# Substitutions in a minibinder against a MobA/VirD2-like nuclease domain

The target is a MobA/VirD2-like nuclease domain-containing protein from Eubacteriales.

Target sequence: MAITKIHPIKSTLNLAIDYIVNGDKTDEQLLVSTHKCHQSTAHTQFLRTRVEAGTKGTVLARHLIQYFLPGETTPETAHRIGLELCKKILKDEYEFVLSTHIDKGHIHNHIIFNNVNMVTRKCYQSNKKSYHKIRYQSDKLCKEN

Starting binder: SDDEEEEEWERRAEEFERKMAELIEIRVEIQKLKASGGDDPENKKLIKKLEKKAKKLWDEILSIP

Modelled complex:
Amino acid sequence: MAITKIHPIKSTLNLAIDYIVNGDKTDEQLLVSTHKCHQSTAHTQFLRTRVEAGTKGTVLARHLIQYFLPGETTPETAHRIGLELCKKILKDEYEFVLSTHIDKGHIHNHIIFNNVNMVTRKCYQSNKKSYHKIRYQSDKLCKEN
Amino acid sequence: SDDEEEEEWERRAEEFERKMAELIEIRVEIQKLKASGGDDPENKKLIKKLEKKAKKLWDEILSIP
């Protein structure tokens, strides 16, 4: 099972992306995947997508964290679970960056995804219902792996 | 009630956002210290202090229901 948390990113998106893709130098292994963006330009690509969609509002992106219980998984399995979670929740319609961090045997996934849906041009609705869907899918994926 | 539950979820999300923003600021400061001379003994001491603070923030974040 994994603990899941999500919060908006309203400013300093470049710093948040940099944090998750570079990690802490004490991390033993860092795995990074991206969807519909490149790791080094994701910040600019997110902002361009928002401009093209005509998006207003203060939320730039969402930061989703999965924290795995000690000994539950491996970095490679956790990374695969993170990718599948993105597929189920975001349905290939959002730009995102996924990184898997290892900190003293504790494995966690960081997902930063654009607040704008590239297909519908509408913003992601973060509320209690969408959060419960994320938790449900995360728990289901953890059990399957 | 549903309204009270939604308000509580929002408060927890705001608390999480605030703590995560602080954690990221700490990570930026660590990166600056490493770039300016990570082998310097004084920078190593400060980095270690900041890493302990970051770990404590992580533990607090994970404890939010």

Every structure and outcome here comes from computation, and none has been measured in the laboratory.

## Round 1: M20H

Binder Met20, in the first helix, packs against target His7 and His63. In our computational screen, M20H is predicted to weaken binding greatly, so it is dropped. The variant has no reliable bound pose. A rigid, polar ring may fit poorly where flexible, hydrophobic methionine lies against two histidines.

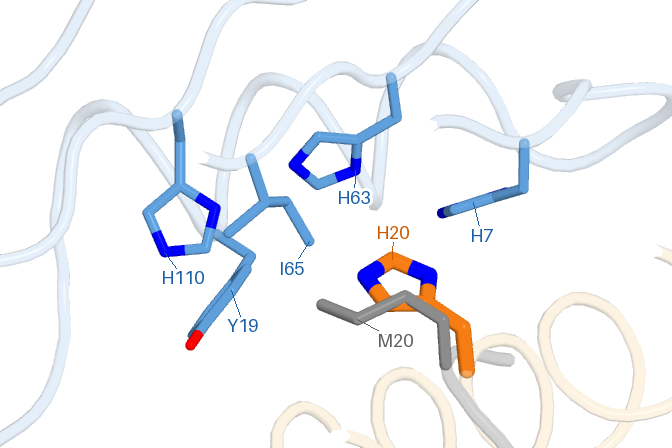
M20H near target His7, His63 and Ile65, with the old side chain gray, the new one orange and target residues blue. Dashes in these pictures mark polar contacts in a single prediction; the discussion ignores those that don't recur across predictions.

## Round 2: L23R

Binder Leu23, one turn along, only grazes target Tyr19. Should L23R be made, recognition of the target is expected to continue much as before. The arginine hydrogen-bonds to Tyr19 and forms a salt bridge with target Asp27, but the cost of taking these charged groups out of water may cancel the gain. Leucine stays.

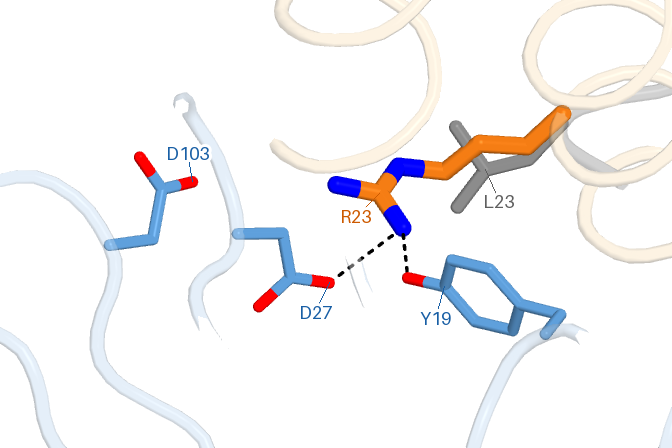
L23R with target Tyr19, Asp27 and Asp103.

## Round 3: R27Y

Binder Arg27, also in the first helix, rests on target Tyr19 and Asp24, forming a salt bridge with the latter. For the R27Y variant, predicted binding strength grows, and it becomes the running best. The tyrosine gives up the bridge, hydrogen-bonds to target Asp18 and packs on Asp18, Tyr19 and Asn22. A neutral polar side chain may suit this helical patch better than a long, charged one.

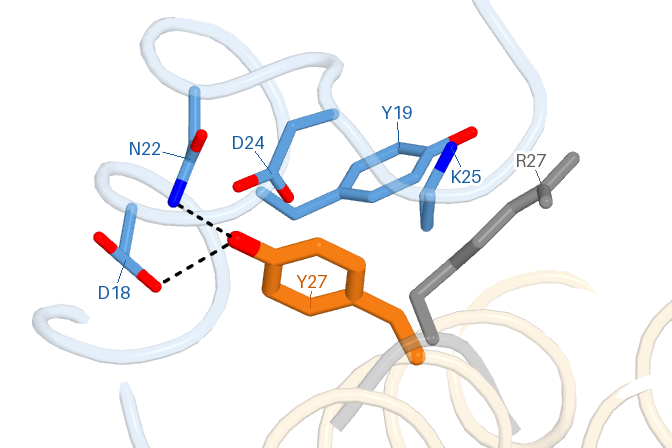
R27Y with target Asp18, Tyr19, Asn22 and Asp24.

## Round 4: E5D and K34R

Near opposite ends of the first helix, binder Glu5 makes a salt bridge with target Lys128, and binder Lys34 brushes target Asp24 and Lys25. Looking at E5D with K34R, the predicted binding verdict is neutral, and neither is kept. Asp5 retains the bridge, Arg34 scarcely reaches Asp24, and binder Glu17 gains contact with target Lys10. Both substitutions conserve charge, which probably explains why little changes.

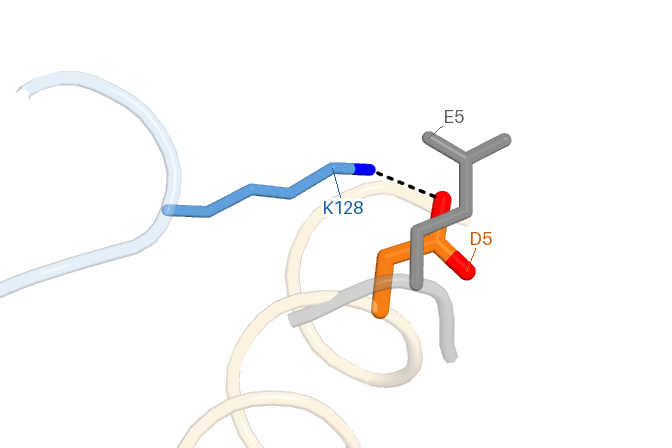
E5D beside target Lys128.

## Round 5: L62A

Binder Leu62, late in the second helix, packs against target Tyr67. L62A is computed to weaken binding sharply and is discarded. No dependable pose emerges. Alanine's lone methyl group is probably too small to cover the tyrosine ring, suggesting that even a residue with one partner can matter greatly.

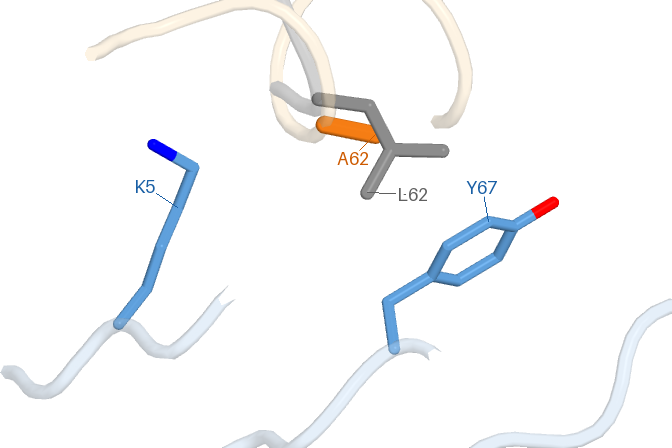
L62A, laid onto the earlier design's pose, with target Lys5 and Tyr67.

## Round 6: E51R

Binder Glu51, in the second helix, lies against target Thr26. With E51R, recognition of the target is expected to improve, and the substitution joins R27Y in the running best. Arg51 keeps the Thr26 contact and adds a salt bridge with target Asp24, while binder Trp58 gains contact with target Tyr67. Reversing the charge likely helps by giving Asp24 a positive partner in place of a nearby negative one.

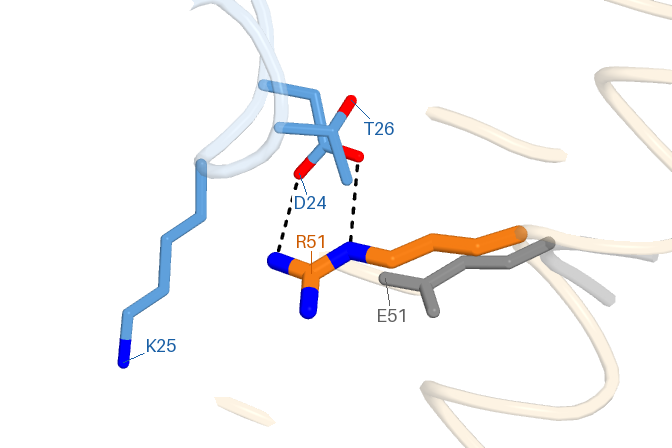
E51R with target Asp24, Lys25 and Thr26.

## Round 7: A13E

Binder Ala13, in the first helix, sits just within reach of target Ile6 and His7. For the A13E variant, modelled binding strength shrinks, so alanine stays. The glutamate packs on target Pro8, forms a salt bridge with target Arg62 and hydrogen-bonds to target Ser126. However, binder Glu5 loses its packing on target Lys128, and binder Glu6 loses contacts with target Asn127 and Lys128. The larger side chain may push the start of the helix away.

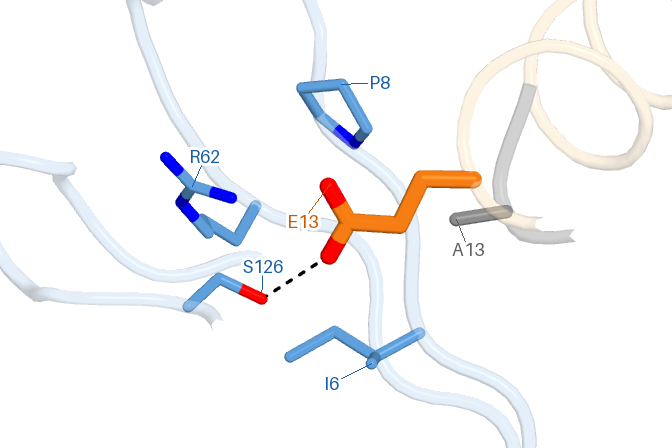
A13E with target Ile6, Pro8, Arg62 and Ser126.

## Round 8: W58L

Binder Trp58, in the second helix, covers Ile65, Tyr67, His108 and His110 on the target's strands. For W58L, the predicted verdict is strongly unfavorable, and the substitution is set aside. Leucine makes only glancing contact with Tyr67 and His108. Binder Met20 also loses target His63, and binder Arg51 loses target Thr26. This broad surface seems to need the reach of tryptophan's flat double ring.

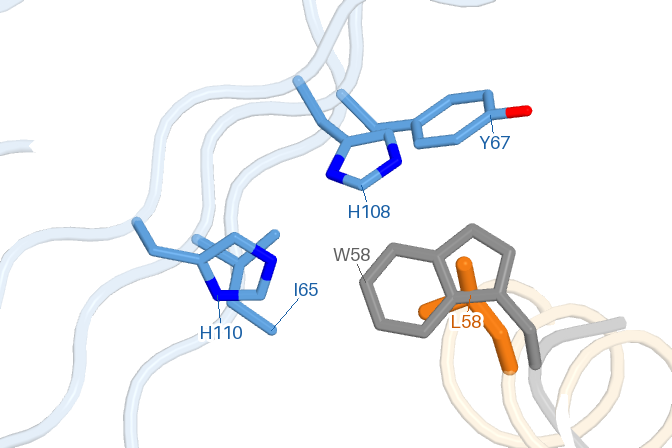
W58L with target Ile65, Tyr67, His108 and His110.

## Round 9: W58D

W58D replaces the same binder tryptophan, which spans those four target residues, with a small acid. The screen predicts weaker binding, and Trp58 remains. Aspartate hardly meets target Tyr67 and His108. The Met20 and Arg51 contacts lost with leucine disappear again, though binder Met20 gains target Ile65 and binder Ile30 gains target Asp24. Lost coverage is the likely common cause, but the contacts do not clearly explain why aspartate costs less than leucine.

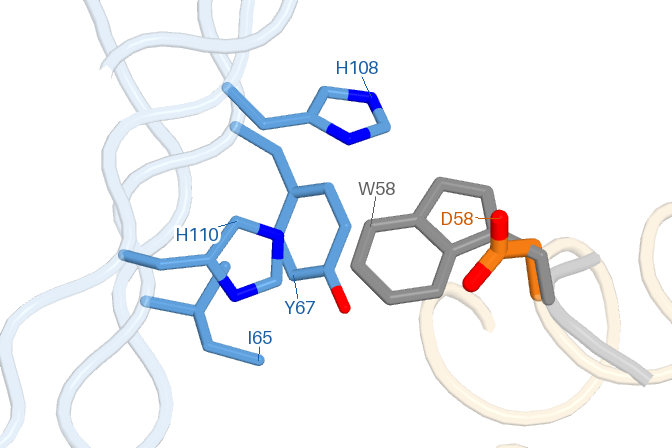
W58D with target Ile65, Tyr67, His108 and His110.

## Round 10: E6I and L62F

Binder Glu6, early in the first helix, packs on target Asn127 and Lys128 and hydrogen-bonds to the Lys128 backbone. Binder Leu62 rests on target Tyr67. Should E6I and L62F be made together, recognition is predicted to deteriorate severely, so both are dropped.

Ile6 has no lasting target contact, while Phe62 spreads over target Ile3, Lys5, Ile65 and Tyr67. Binder Glu5, Glu17 and Met20 each lose a contact, although Met20 and binder Ile30 gain others. The missing hydrogen bond, a bulky ring shifting the binder, or both could be responsible.

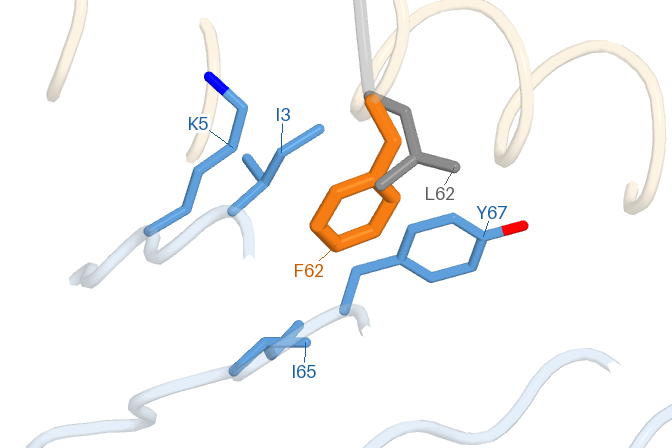
L62F with target Ile3, Lys5, Ile65 and Tyr67.

## Round 11: W9F and F16A

In the first helix, binder Trp9 packs on target Ile6, Ser126, Asn127, Lys128 and Tyr131, and binder Phe16 on target Lys5, Ile6, His7 and Ile65. With W9F and F16A combined, predicted binding strength grows, and both enter the running best.

Phe9 keeps all of tryptophan's partners except Lys128, Ala16 touches only His7, and binder Arg51 leaves target Thr26. The shorter contact list does not explain the gain. Less bulk may let the helix settle better, but neither substitution can be credited alone.

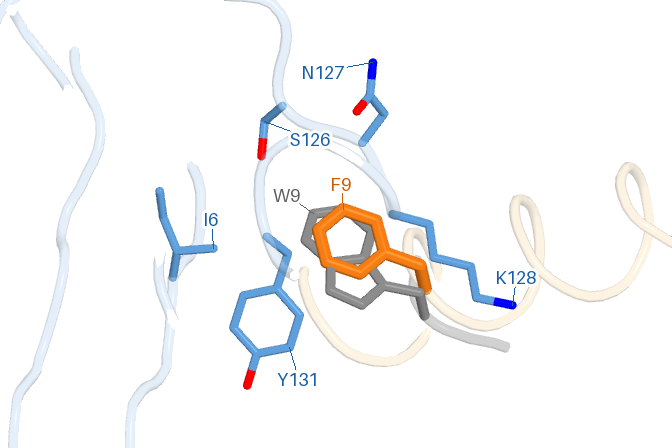
W9F with target Ile6, Ser126, Asn127, Lys128 and Tyr131.

## Round 12: I30K and K34R

Binder Ile30, late in the first helix, packs on target Asp24. Binder Lys34 now forms a salt bridge with that aspartate and hydrogen-bonds to its backbone. Looking at I30K with K34R, the computed verdict is neutral, and neither is adopted. Both new residues bridge to Asp24, Arg34 hydrogen-bonds to target Thr26, and binder Met20 gains target Tyr19. Asp24 already has positive partners, so another may add little.

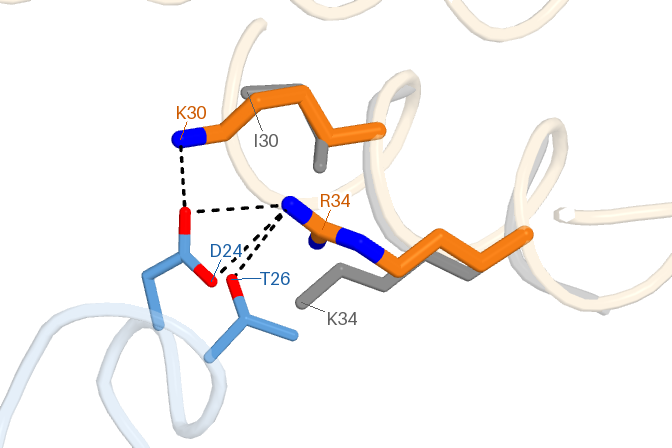
I30K and K34R with target Asp24 and Thr26.

## Round 13: L62Y

L62Y places a phenol ring where binder Leu62 meets target Tyr67. It is predicted to weaken binding drastically, and leucine is retained. The variant cannot be placed on the target with confidence. Tyrosine may be too large or too polar here. Crowding would also fit the result with phenylalanine, although that variant carries a second substitution.

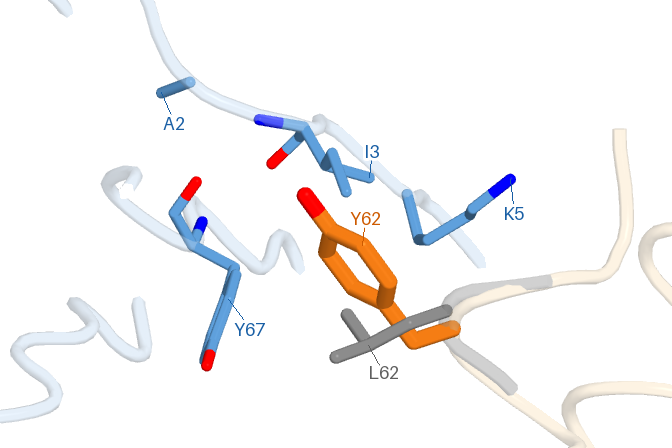
L62Y, laid onto the earlier design's pose, with target Ile3, Lys5 and Tyr67.

## Round 14: E6L and I61V

Binder Glu6 packs on target Lys128 and hydrogen-bonds to its backbone, while binder Ile61, in the second helix, skims target Lys5 and Ile65. With E6L and I61V, recognition is expected to deteriorate, and the pair is rejected. Leu6 makes no stable contact, Val61 skims the same residues, and binder Met20 loses target His63. Losing the glutamate's hydrogen bond is a plausible cause, though I61V may contribute.

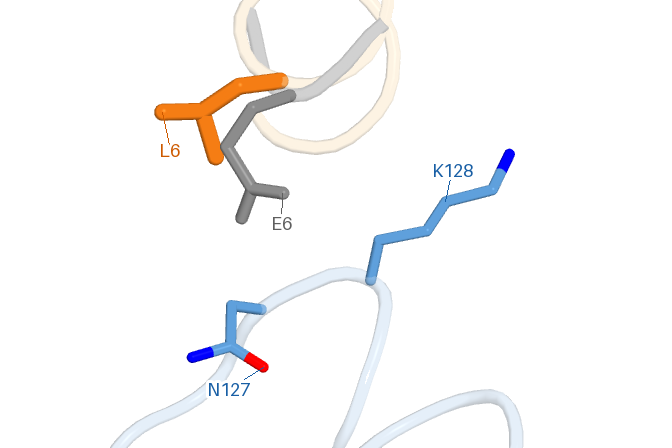
E6L with target Asn127 and Lys128.

## Round 15: Q31K

Binder Gln31, in the first helix, lightly touches target Gly23 and Asp24. For the Q31K variant, predicted binding strength persists at about the same level, so glutamine stays. The lysine forms a salt bridge with target Asp18. At the edge of an interface, water competes for both charges, which may be why this bridge brings no clear benefit.

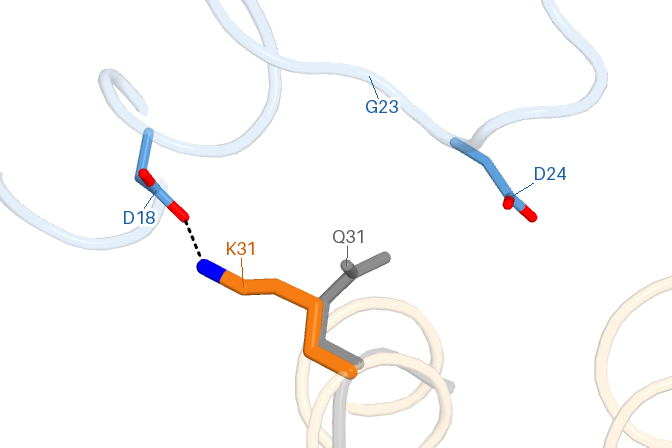
Q31K with target Asp18, Gly23 and Asp24.

## Round 16: Y27N

Binder Tyr27 hydrogen-bonds to target Asp18 and now packs on target Asp18, Tyr19, Gly23 and Asp24. The predicted verdict on Y27N is neutral, and the running best keeps tyrosine. Asparagine retains only the Tyr19 contact, while binder Arg51 regains target Thr26. The ring and its bond to Asp18 thus appear dispensable at this stage. The gain in round 3 may owe something to removing arginine.

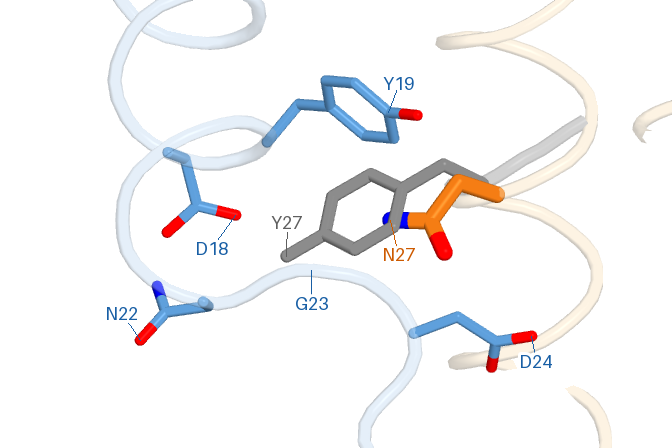
Y27N with target Asp18, Tyr19, Gly23 and Asp24.

## Round 17: F9L

Binder Phe9 lies against target Ile6, Ser126, Asn127 and Tyr131. In the screen, F9L is predicted to leave binding essentially unchanged and is not carried forward. Leucine packs on target Lys128 and Tyr131. Binder Asp2 takes over the Lys128 salt bridge from binder Glu5, which hydrogen-bonds to target His132, and binder Glu6 loses its hydrogen bond to Lys128. This end of the helix seems able to compensate by rearranging, so neither an aromatic ring nor that bond looks essential.

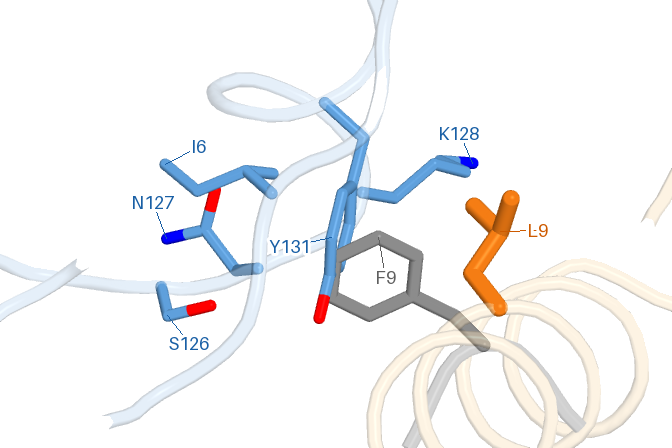
F9L with target Ile6, Ser126, Asn127, Lys128 and Tyr131.

## Round 18: L62V

L62V shortens binder Leu62, the partner of target Tyr67, by one carbon. Should it be made, recognition is expected to continue largely unaltered, so the running best stands. Valine still packs on Tyr67. Taken with the alanine and aromatic variants, this suggests that the site suits a medium-sized aliphatic side chain.

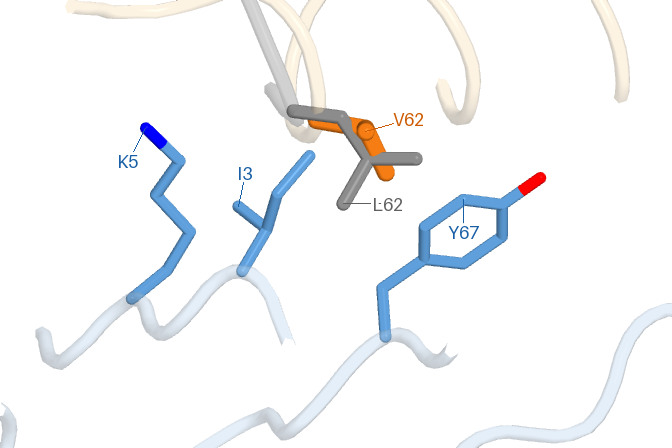
L62V with target Ile3, Lys5 and Tyr67.

## The best design and what the target favors

The best design is that of round 11, carrying W9F, F16A, R27Y and E51R. It has a confidently modelled interface and is predicted to bind far better than the starting design.

Final binder: SDDEEEEEFERRAEEAERKMAELIEIYVEIQKLKASGGDDPENKKLIKKLRKKAKKLWDEILSIP

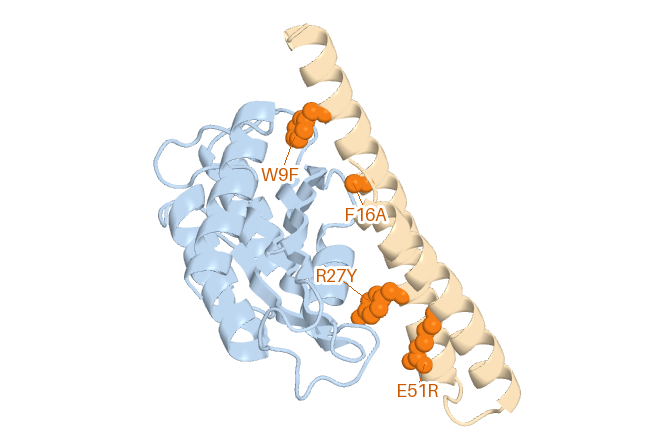
The final complex, with the target pale blue, the binder pale orange and side chains that differ from the start as orange spheres.

The predictions favor three hydrophobic binder anchors on the target's strands: methionine at 20 against His7 and His63, tryptophan at 58 across Ile65, Tyr67, His108 and His110, and leucine or valine at 62 against Tyr67. Binder Ile24, packing on target Leu15, Ala16 and Tyr19, and binder Ile64, with a backbone hydrogen bond to target Lys5, also contribute contacts but are untested.

Around these anchors, the predictions favor arginine at binder position 51 near target Asp24, and neutral polar tyrosine or asparagine at 27 against target Tyr19. They favor phenylalanine or leucine at 9 alongside alanine at 16, and small alanine at 13. Acidic residues at 5 and 6 suit target Lys128, although position 6 is only ever changed together with another.

The predictions argue against histidine at binder position 20, glutamate at 13, smaller side chains at 58, and alanine or tyrosine at 62, with phenylalanine there also suspect. Extra salt bridges from 23, 30 or 31 bring no clear predicted gain, so preserving the fit of the anchors matters more than adding charged contacts around them.